# Designing a nanobody against a Bacteroidota protein-glutamate methylesterase

Target, protein-glutamate methylesterase: MKNKYIVALGASAGGLAALSEFFENTLPDGVSYVITTHLYAHQKSRLTEMIQKHSAIDVCTVENNMQIKSNIVYVMPENKTMTIDEGNLILTDRDLSVKVNNAIDMFFVSLAEDTLFRKIAIIFSGMGKDGTKGVKALAKAGAYIIAQTPDTAGEESMPESVIAAGYINAILDPKYMPQAIIDIMTTNESL

Starting nanobody, numbered sequentially along the chain: QVQLVETGGGLVQPGGSLKLSCAASGSTSSIYLSGWYRQAPGKQRELVATMTSRGSTYSEDSVKGRFTISRDNAKNTVYLQMNSLKPEDTAVYYCNAIPKSRSSGAYWGQGTQVTVSS

Here is the predicted structure of the unmutated complex.
């Protein structure tokens, strides 16, 4: 039986360009991709359509209690909090009274408790530091952590925050991340 | 390729100070993140402090205000100044370096022992 992989992708301002570069390159089979993001303004499905244009992998917007499958890209809907439990993506309404959107941290922390999947986490362009706490939790749970090279990010602060926190395994331009995932999986399967 | 060598560990009394050095050689211009980690016997390795090539720094709460990371670019050396040392700071201290690259992993030094004991 092959190991099952989740690649958790966190993105915010400037992140669409980075995600597009990521998905336009060859990606391995056997991986579930989960995108958490603050990119939405007014239309939930628009990000899904934009990513699908650059992806050979089917892209869908998450619905509550959706069981993840390999070779699908799952996009978190706007105004929700998302967690994962036993391979199911769980949505709850976001508490809009909370000023700071911690959507990336909340998903990453829930994923750190998972025992079903090998985990790779990637932080792309964004403002603020959402994702840094989640990356810390994932790293302690054995996940491989990649940050977008800040020089390539439209908004550098989010990847810089993750890098500075020191729980990082690699700093890569988005176009090189797919090959890194292939290399990680090849190394693990050879052990 | 980057090689890292730690020096400066030793035995010190509580309240004392040490300065650790991490000398880097090889392809040092690609290094983006430099860090100090420590591992006490029977425990997992934990982060102590980091510095990016842009000069951003981070320190864990347990050492904040007592430990300072710095570097000398001319010598390709990263330092950890440790003040007000406590017995719980006793550990092997490792430096690491993470480059910007197309395929990467961290480079690690061999470690240097710090023992804080009266």
């Amino acid at each position: 039986m092959k190991n099952k992989y989740i690649v958790a992708l966190g993105a915010s301002a400037g992140g669409l360009a980075a995600l597009s570069e990521f998905f336009e390159n060859t990606l391995p089979d056997g991986v579930s991709y989960v995108i958490t993001t603050h990119l939405y303004a007014h239309q939930k499905s628009r990000l899904t359509e934009m990513i699908q244009k650059h992806s050979a992998i089917d892209v869908c917007t998450v619905e509550n209690n959706m069981q993840i499958k390999s070779n699908i890209v799952y996009v978190m809907p706007e105004n929700k909090t998302m967690t994962i439990d036993e391979g199911n993506l769980i949505l709850t309404d976001r508490d809009l009274s909370v000023k700071v959107n911690n959507a990336i941290d909340m998903f990453f922390v829930s994923l750190a408790e998972d025992t079903l999947f090998r985990k790779i986490a990637i932080i792309f362009s964004g403002m603020g530091k959402d994702g840094t706490k989640g990356v810390k939790a994932l790293a302690k749970a054995g996940a491989y952590i990649i940050a977008q090279t800040p020089d390539t990010a439209g908004e550098e602060s989010m990847p810089e925050s993750v890098i500075a926190a020191g729980y990082i395994n690699a700093i890569l331009d988005p176009k090189y991340m797919p090959q890194a995932i292939i290399d990680i999986m090849t190394t693990n399967e050879s052990l | 390729q980057v090689q890292l060598v730690e020096t400066g560990g030793g035995l010190v009394q509580p309240g004392g100070s040490l300065k650790l050095s991490c000398a880097a050689s090889g392809s040092t211009s690609s290094i983006y993140l430099s860090g100090w980690y420590r591992q006490a016997p029977g425990k997992q390795r934990e982060l102590v402090a980091t510095m990016t090539s842009r000069g951003s720094t981070y320190s864990e709460d347990s050492v904040k205000g007592r430990f300072t990371i710095s570097r000398d670019n001319a010598k390709n050396t990263v330092y950890l100044q440790m003040n007000s040392l406590k017995p719980e700071d006793t550990a092997v201290y490792y430096c690491n370096a993470i480059p910007k690259s197309r395929s990467s992993g961290a480079y690690w030094g061999q470690g240097t022992q710090v023992t804080v004991s009266s």

All structures and binding effects described here are predictions, and none of the nanobodies was made or measured.

## The CDR1 and CDR3 loops

Round 1 combined Y32W in CDR1 with R102V in CDR3, and the pair ranked far lower than the starting design. Nanobody Y32 had rested against target P150, E160, I163 and I171 and hydrogen-bonded to E160, while nanobody R102 had packed against target Y176 and hydrogen-bonded to it. The mutant could not be placed reliably on the target, and the two effects could not be separated. The starting design remained the template, the sequence on which further mutations were made.

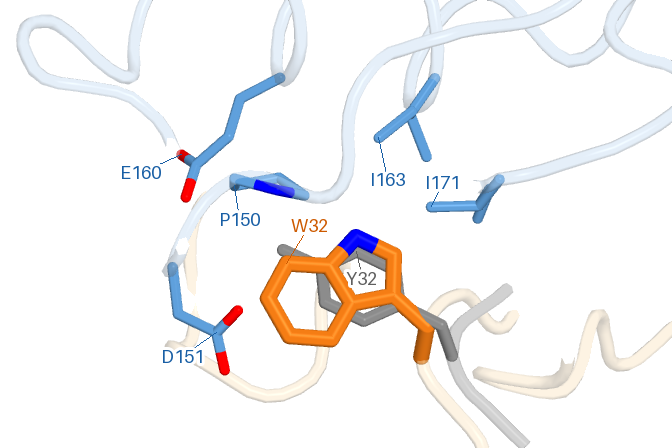
Y32W near target P150, E160, I163 and I171, with the old side chain gray, the new one orange and target residues blue. Each close-up shows one of several predicted models, with close polar atoms joined by dashes; the text goes by what most predictions agree on, which may be fewer bonds.

In round 2, the CDR3 mutation I98L was predicted to strengthen binding greatly. Isoleucine had contacted target I168 and I171. Leucine kept both and added N169 and A170, where a target loop runs into a strand. Elsewhere, nanobody R54 gained packing against target E156, and nanobody K100 against target I171. Leucine branches farther from the backbone than isoleucine, which probably suited this surface better. The mutant became the template.

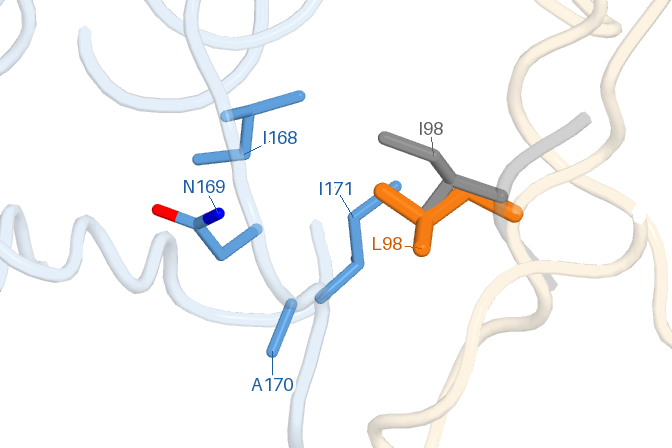
I98L beside target I168, N169, A170 and I171.

Round 3 tried Y32W alone, which was computed to be strongly unfavorable. No dependable binding arrangement emerged, so this mutation could disrupt the model without R102V. Tryptophan is bulkier than tyrosine and lacks its hydroxyl, and may have been unable to fit against target P150, I163 and I171 while bonding to E160.

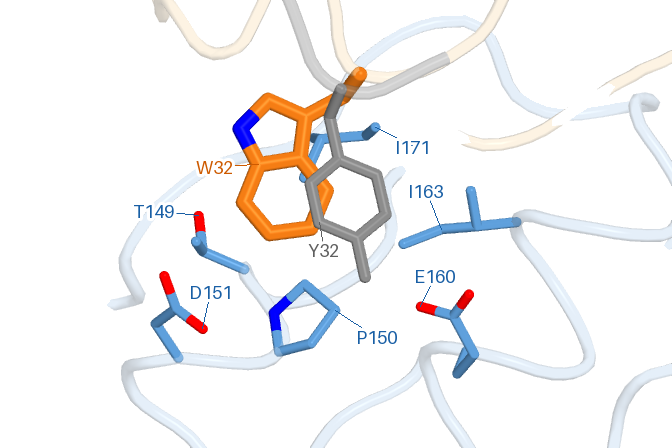
Y32W with target T149, P150, D151, E160, I163 and I171.

L98K, in round 4, ranked lower than the template. Where leucine had lain along target I168 to I171, lysine only grazed G166, and the nanobody shifted. Its Y32 lost target P150 and E160 while gaining I168, and its L33 and T52 picked up target A164 and I163, respectively. A charged side chain was probably a poor match for this largely nonpolar patch, and L98 stayed.

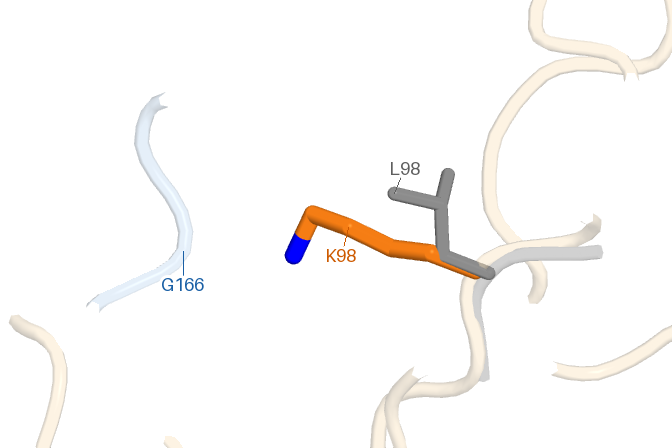
L98K near target G166, with the old binder laid onto the new pose.

## CDR2 at the target helix and CDR3 at the strand

Round 5 introduced T52D in CDR2 and was predicted to weaken binding sharply. Threonine had hydrogen-bonded to target E160 and packed against E160 and A164, both helical residues. The aspartate variant had no reliable placement, plausibly because it set one negative charge beside another and removed a hydrogen-bond donor.

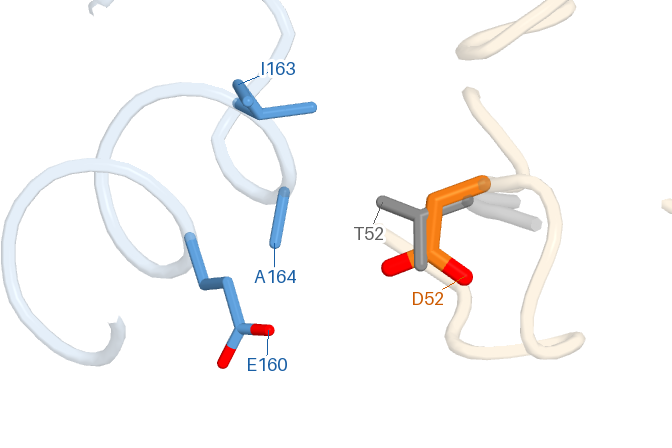
T52D facing target E160, I163 and A164.

The CDR3 mutation S101T ranked far lower in round 6. The serine's backbone had hydrogen-bonded to the backbones of target I171 and D173, whereas threonine made only marginal contact with I171 and L172. Its extra methyl group may have kept the main chains from approaching closely.

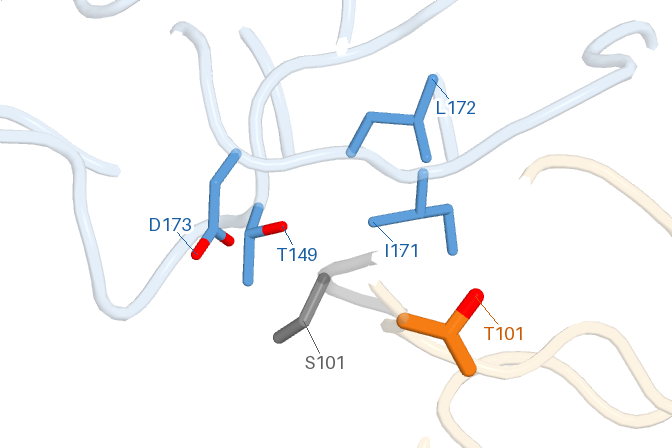
S101T alongside target T149, I171, L172 and D173.

In round 7, T50I in CDR2 was computed to be highly unfavorable. Threonine had formed a hydrogen bond to the backbone of target A164, and with isoleucine the complex became uncertain. Isoleucine is similarly branched but larger and has no hydroxyl, so either crowding or the missing bond could have been responsible.

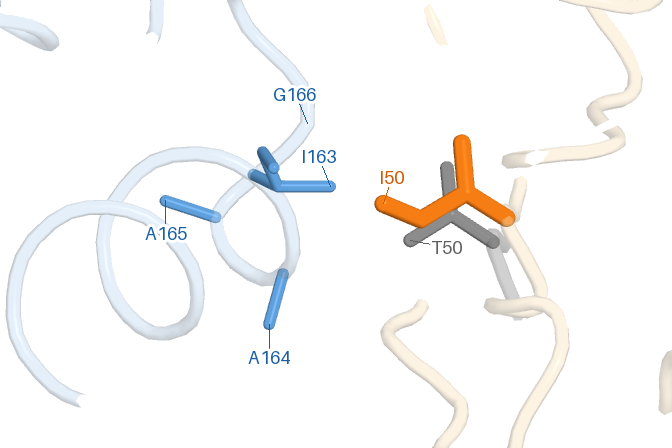
T50I next to target I163, A164, A165 and G166.

Round 8 made S104K in CDR3, which ranked far below the template. Serine had only brushed target Y144, N169, A170 and L172, yet the lysine variant could not be positioned with confidence. Such light contacts did not explain so large an effect.

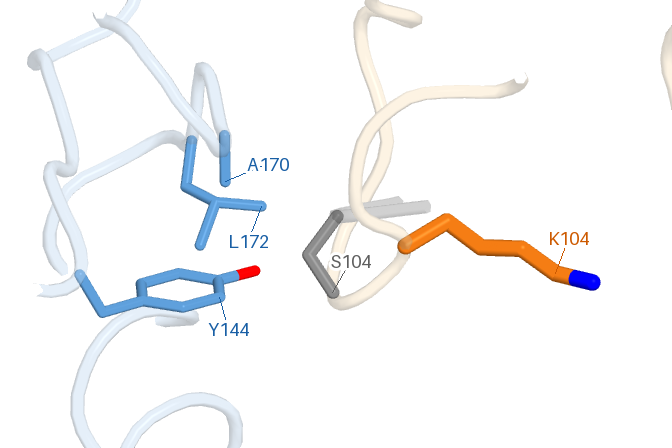
S104K near target Y144, A170 and L172.

## The acidic patch

Y32R was predicted in round 9 to weaken binding severely. Although arginine could in principle pair with target E160, no well-defined complex resulted. Together with Y32W, this suggested that the site favored tyrosine's particular shape, with a ring against target P150, I163 and I171 and a hydroxyl within reach of E160.

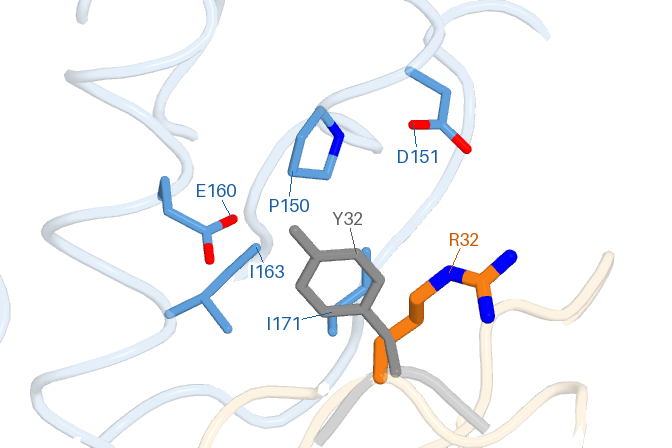
Y32R among target P150, D151, E160, I163 and I171.

Round 10 brought R54K to CDR2, and the design ranked much lower. Arginine had packed against target E156 and E160 and formed a salt bridge with E156. Lysine preserved the charge but gave no trustworthy placement, so arginine's reach and flat guanidinium group probably mattered. The template still carried only I98L.

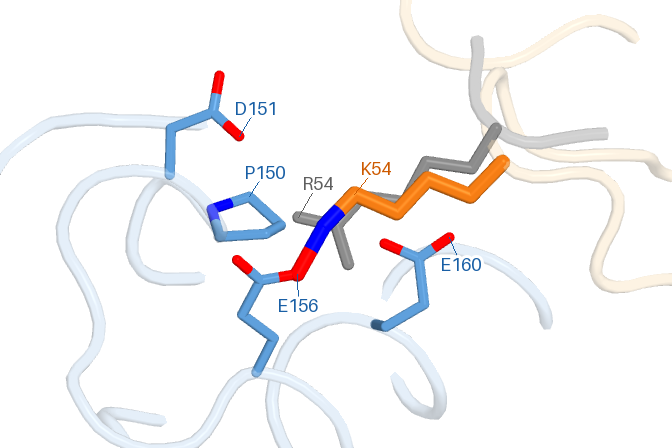
R54K with target P150, D151, E156 and E160.

## CDR3 near target L172

In round 11, S103I was computed to be favorable. Serine and isoleucine each made only glancing contact with target L172, so the contacts did not account for the gain. A more hydrophobic group near that leucine, or a more restricted loop, might have helped. S103I joined I98L in the template.

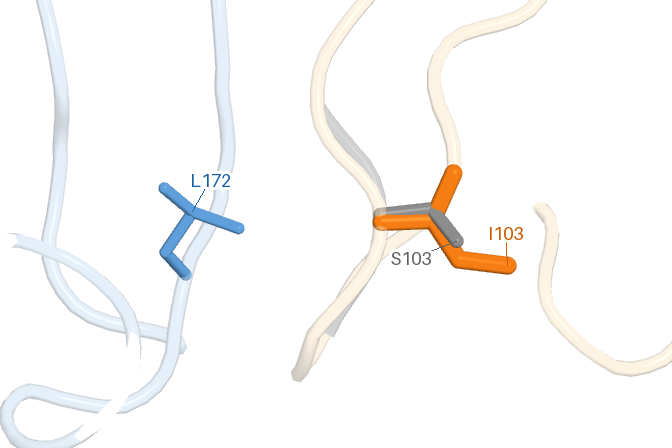
S103I beside target L172.

## The helix face from target E160 to A164

Round 12 paired T50Q with R102V and ranked far lower than the new template. Nanobody T50 had bonded to the backbone of target A164, and nanobody R102 had leaned on target Y176. The double mutant had no clear position on the target. Like T50I, it was consistent with limited room at position 50, but R102V could also have contributed.

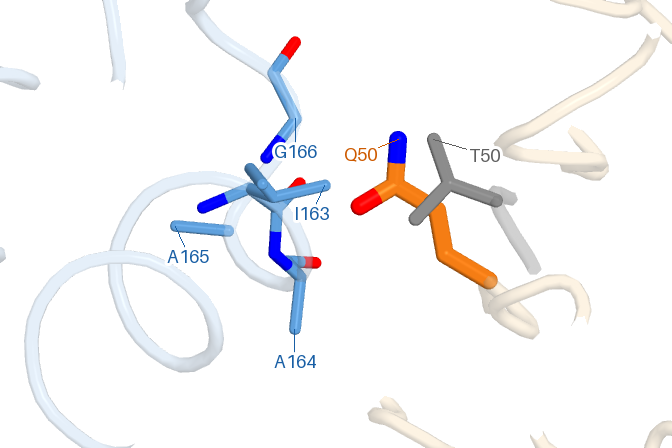
T50Q near target I163, A164, A165 and G166.

T52L, in round 13, was predicted to weaken binding greatly. Leucine could not supply threonine's hydrogen bond to target E160 and needed more space beside E160 and A164. As with aspartate, the bound arrangement was uncertain, suggesting that the position called for a small, neutral hydrogen-bond donor.

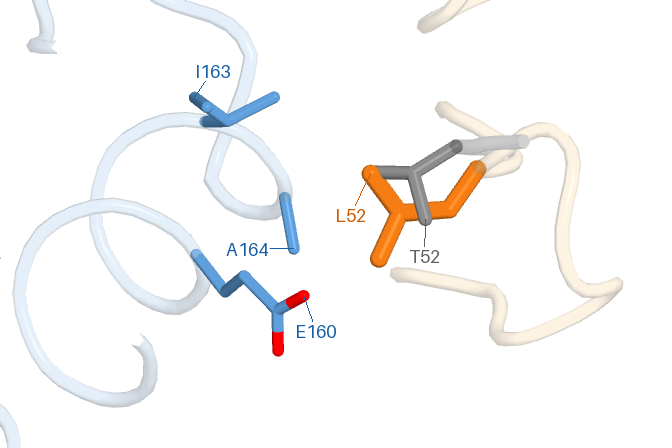
T52L facing target E160, I163 and A164.

Round 14 tested S56I in CDR2, which was computed to be very unfavorable. Isoleucine still touched target E160 but lost serine's hydrogen bond to it. Packing also disappeared between nanobody T52, R54 and K100 and target E160, E156 and I171, respectively. Nonpolar contact apparently could not replace a hydroxyl beside this carboxylate.

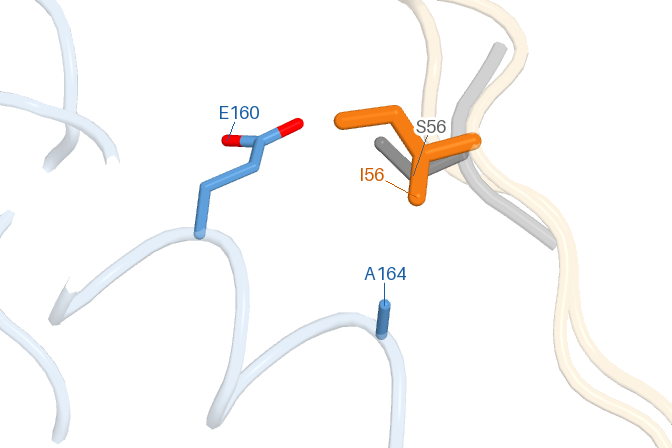
S56I next to target E160 and A164.

With L33N in CDR1, round 15 ranked lower. Asparagine kept leucine's contact with target I163, and a backbone hydrogen bond appeared between nanobody G105 and target N169. However, nanobody R54 lost its packing against target E156 and E160, and nanobody L98 lost target N169. A polar amide was probably a poorer partner for the hydrophobic I163. The template was retained.

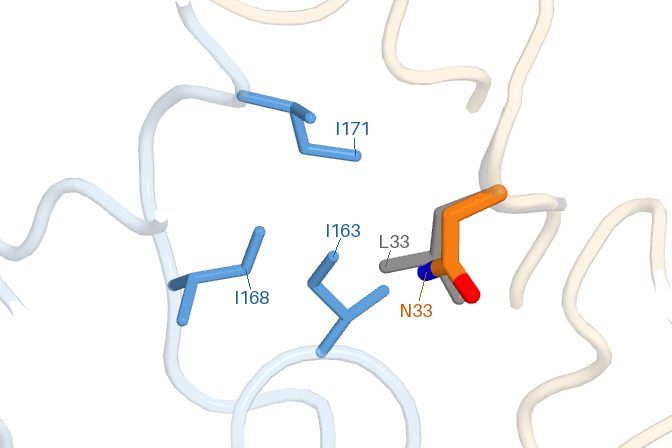
L33N near target I163, I168 and I171.

## The CDR3 backbone along target I171

Round 16 combined K100Y and S101G, which together were predicted to strengthen binding. Tyrosine kept lysine's packing against target I171 but gave up the T149 contact and the D151 salt bridge. Glycine kept the backbone pairing with target I171 but lost serine's hydrogen bonds to T149 and D173. Nanobody Y32 also stopped packing against target E160, and nanobody R102 against target Y176.

In exchange, nanobody I103 gained packing against target A180 and a hydrogen bond from its backbone to target Y144. Glycine's flexibility may have let the loop settle differently, but neither mutation could be credited alone. Both were kept.

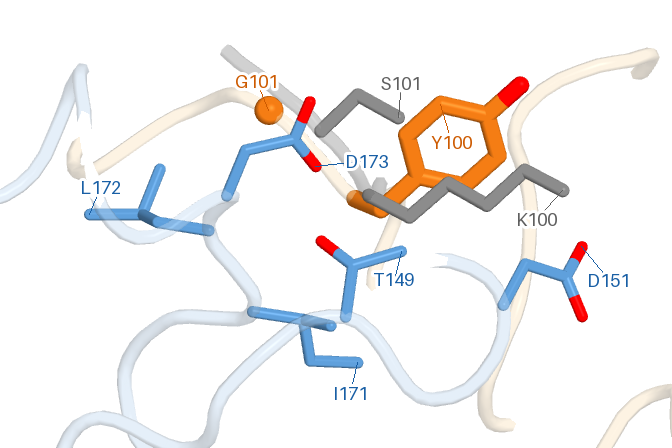
K100Y and S101G with target T149, D151, I171, L172 and D173.

## The whole interface

The best design carried I98L, K100Y, S101G and S103I. It ranked far higher than the starting nanobody, and its interface was modelled with confidence.

Its sequence was: QVQLVETGGGLVQPGGSLKLSCAASGSTSSIYLSGWYRQAPGKQRELVATMTSRGSTYSEDSVKGRFTISRDNAKNTVYLQMNSLKPEDTAVYYCNALPYGRISGAYWGQGTQVTVSS

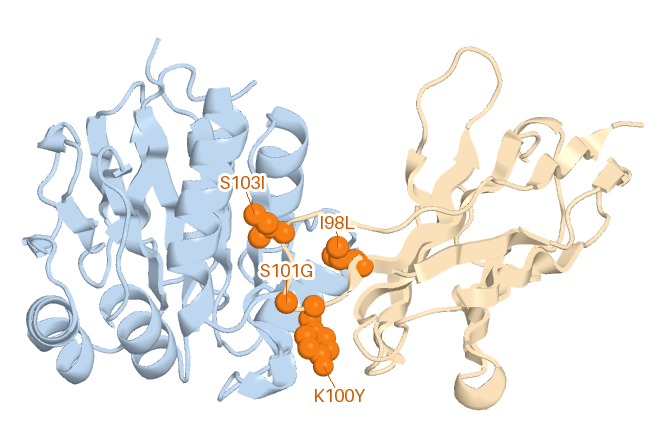
The final complex, with the target pale blue, the binder pale orange and side chains that differ from the start as orange spheres.

At the target's helical, acidic face, the predictions favored small hydroxyl side chains in CDR2: T52 and S56 bonding to target E160, and T50 to the backbone of target A164. They also favored arginine at nanobody position 54 for target D151 and E156, tyrosine at 32 for both packing and hydrogen bonding, and leucine at 33 against target I163.

Along the target's loop and strand, they favored leucine at nanobody position 98, isoleucine at 103, and Y100 together with G101, whose backbone paired with target I171. The changes to avoid, by these predictions, were lysine at nanobody position 54, 98 or 104, threonine at 101, tryptophan or arginine at 32, asparagine at 33, and loss of the CDR2 hydroxyls at 50, 52 or 56.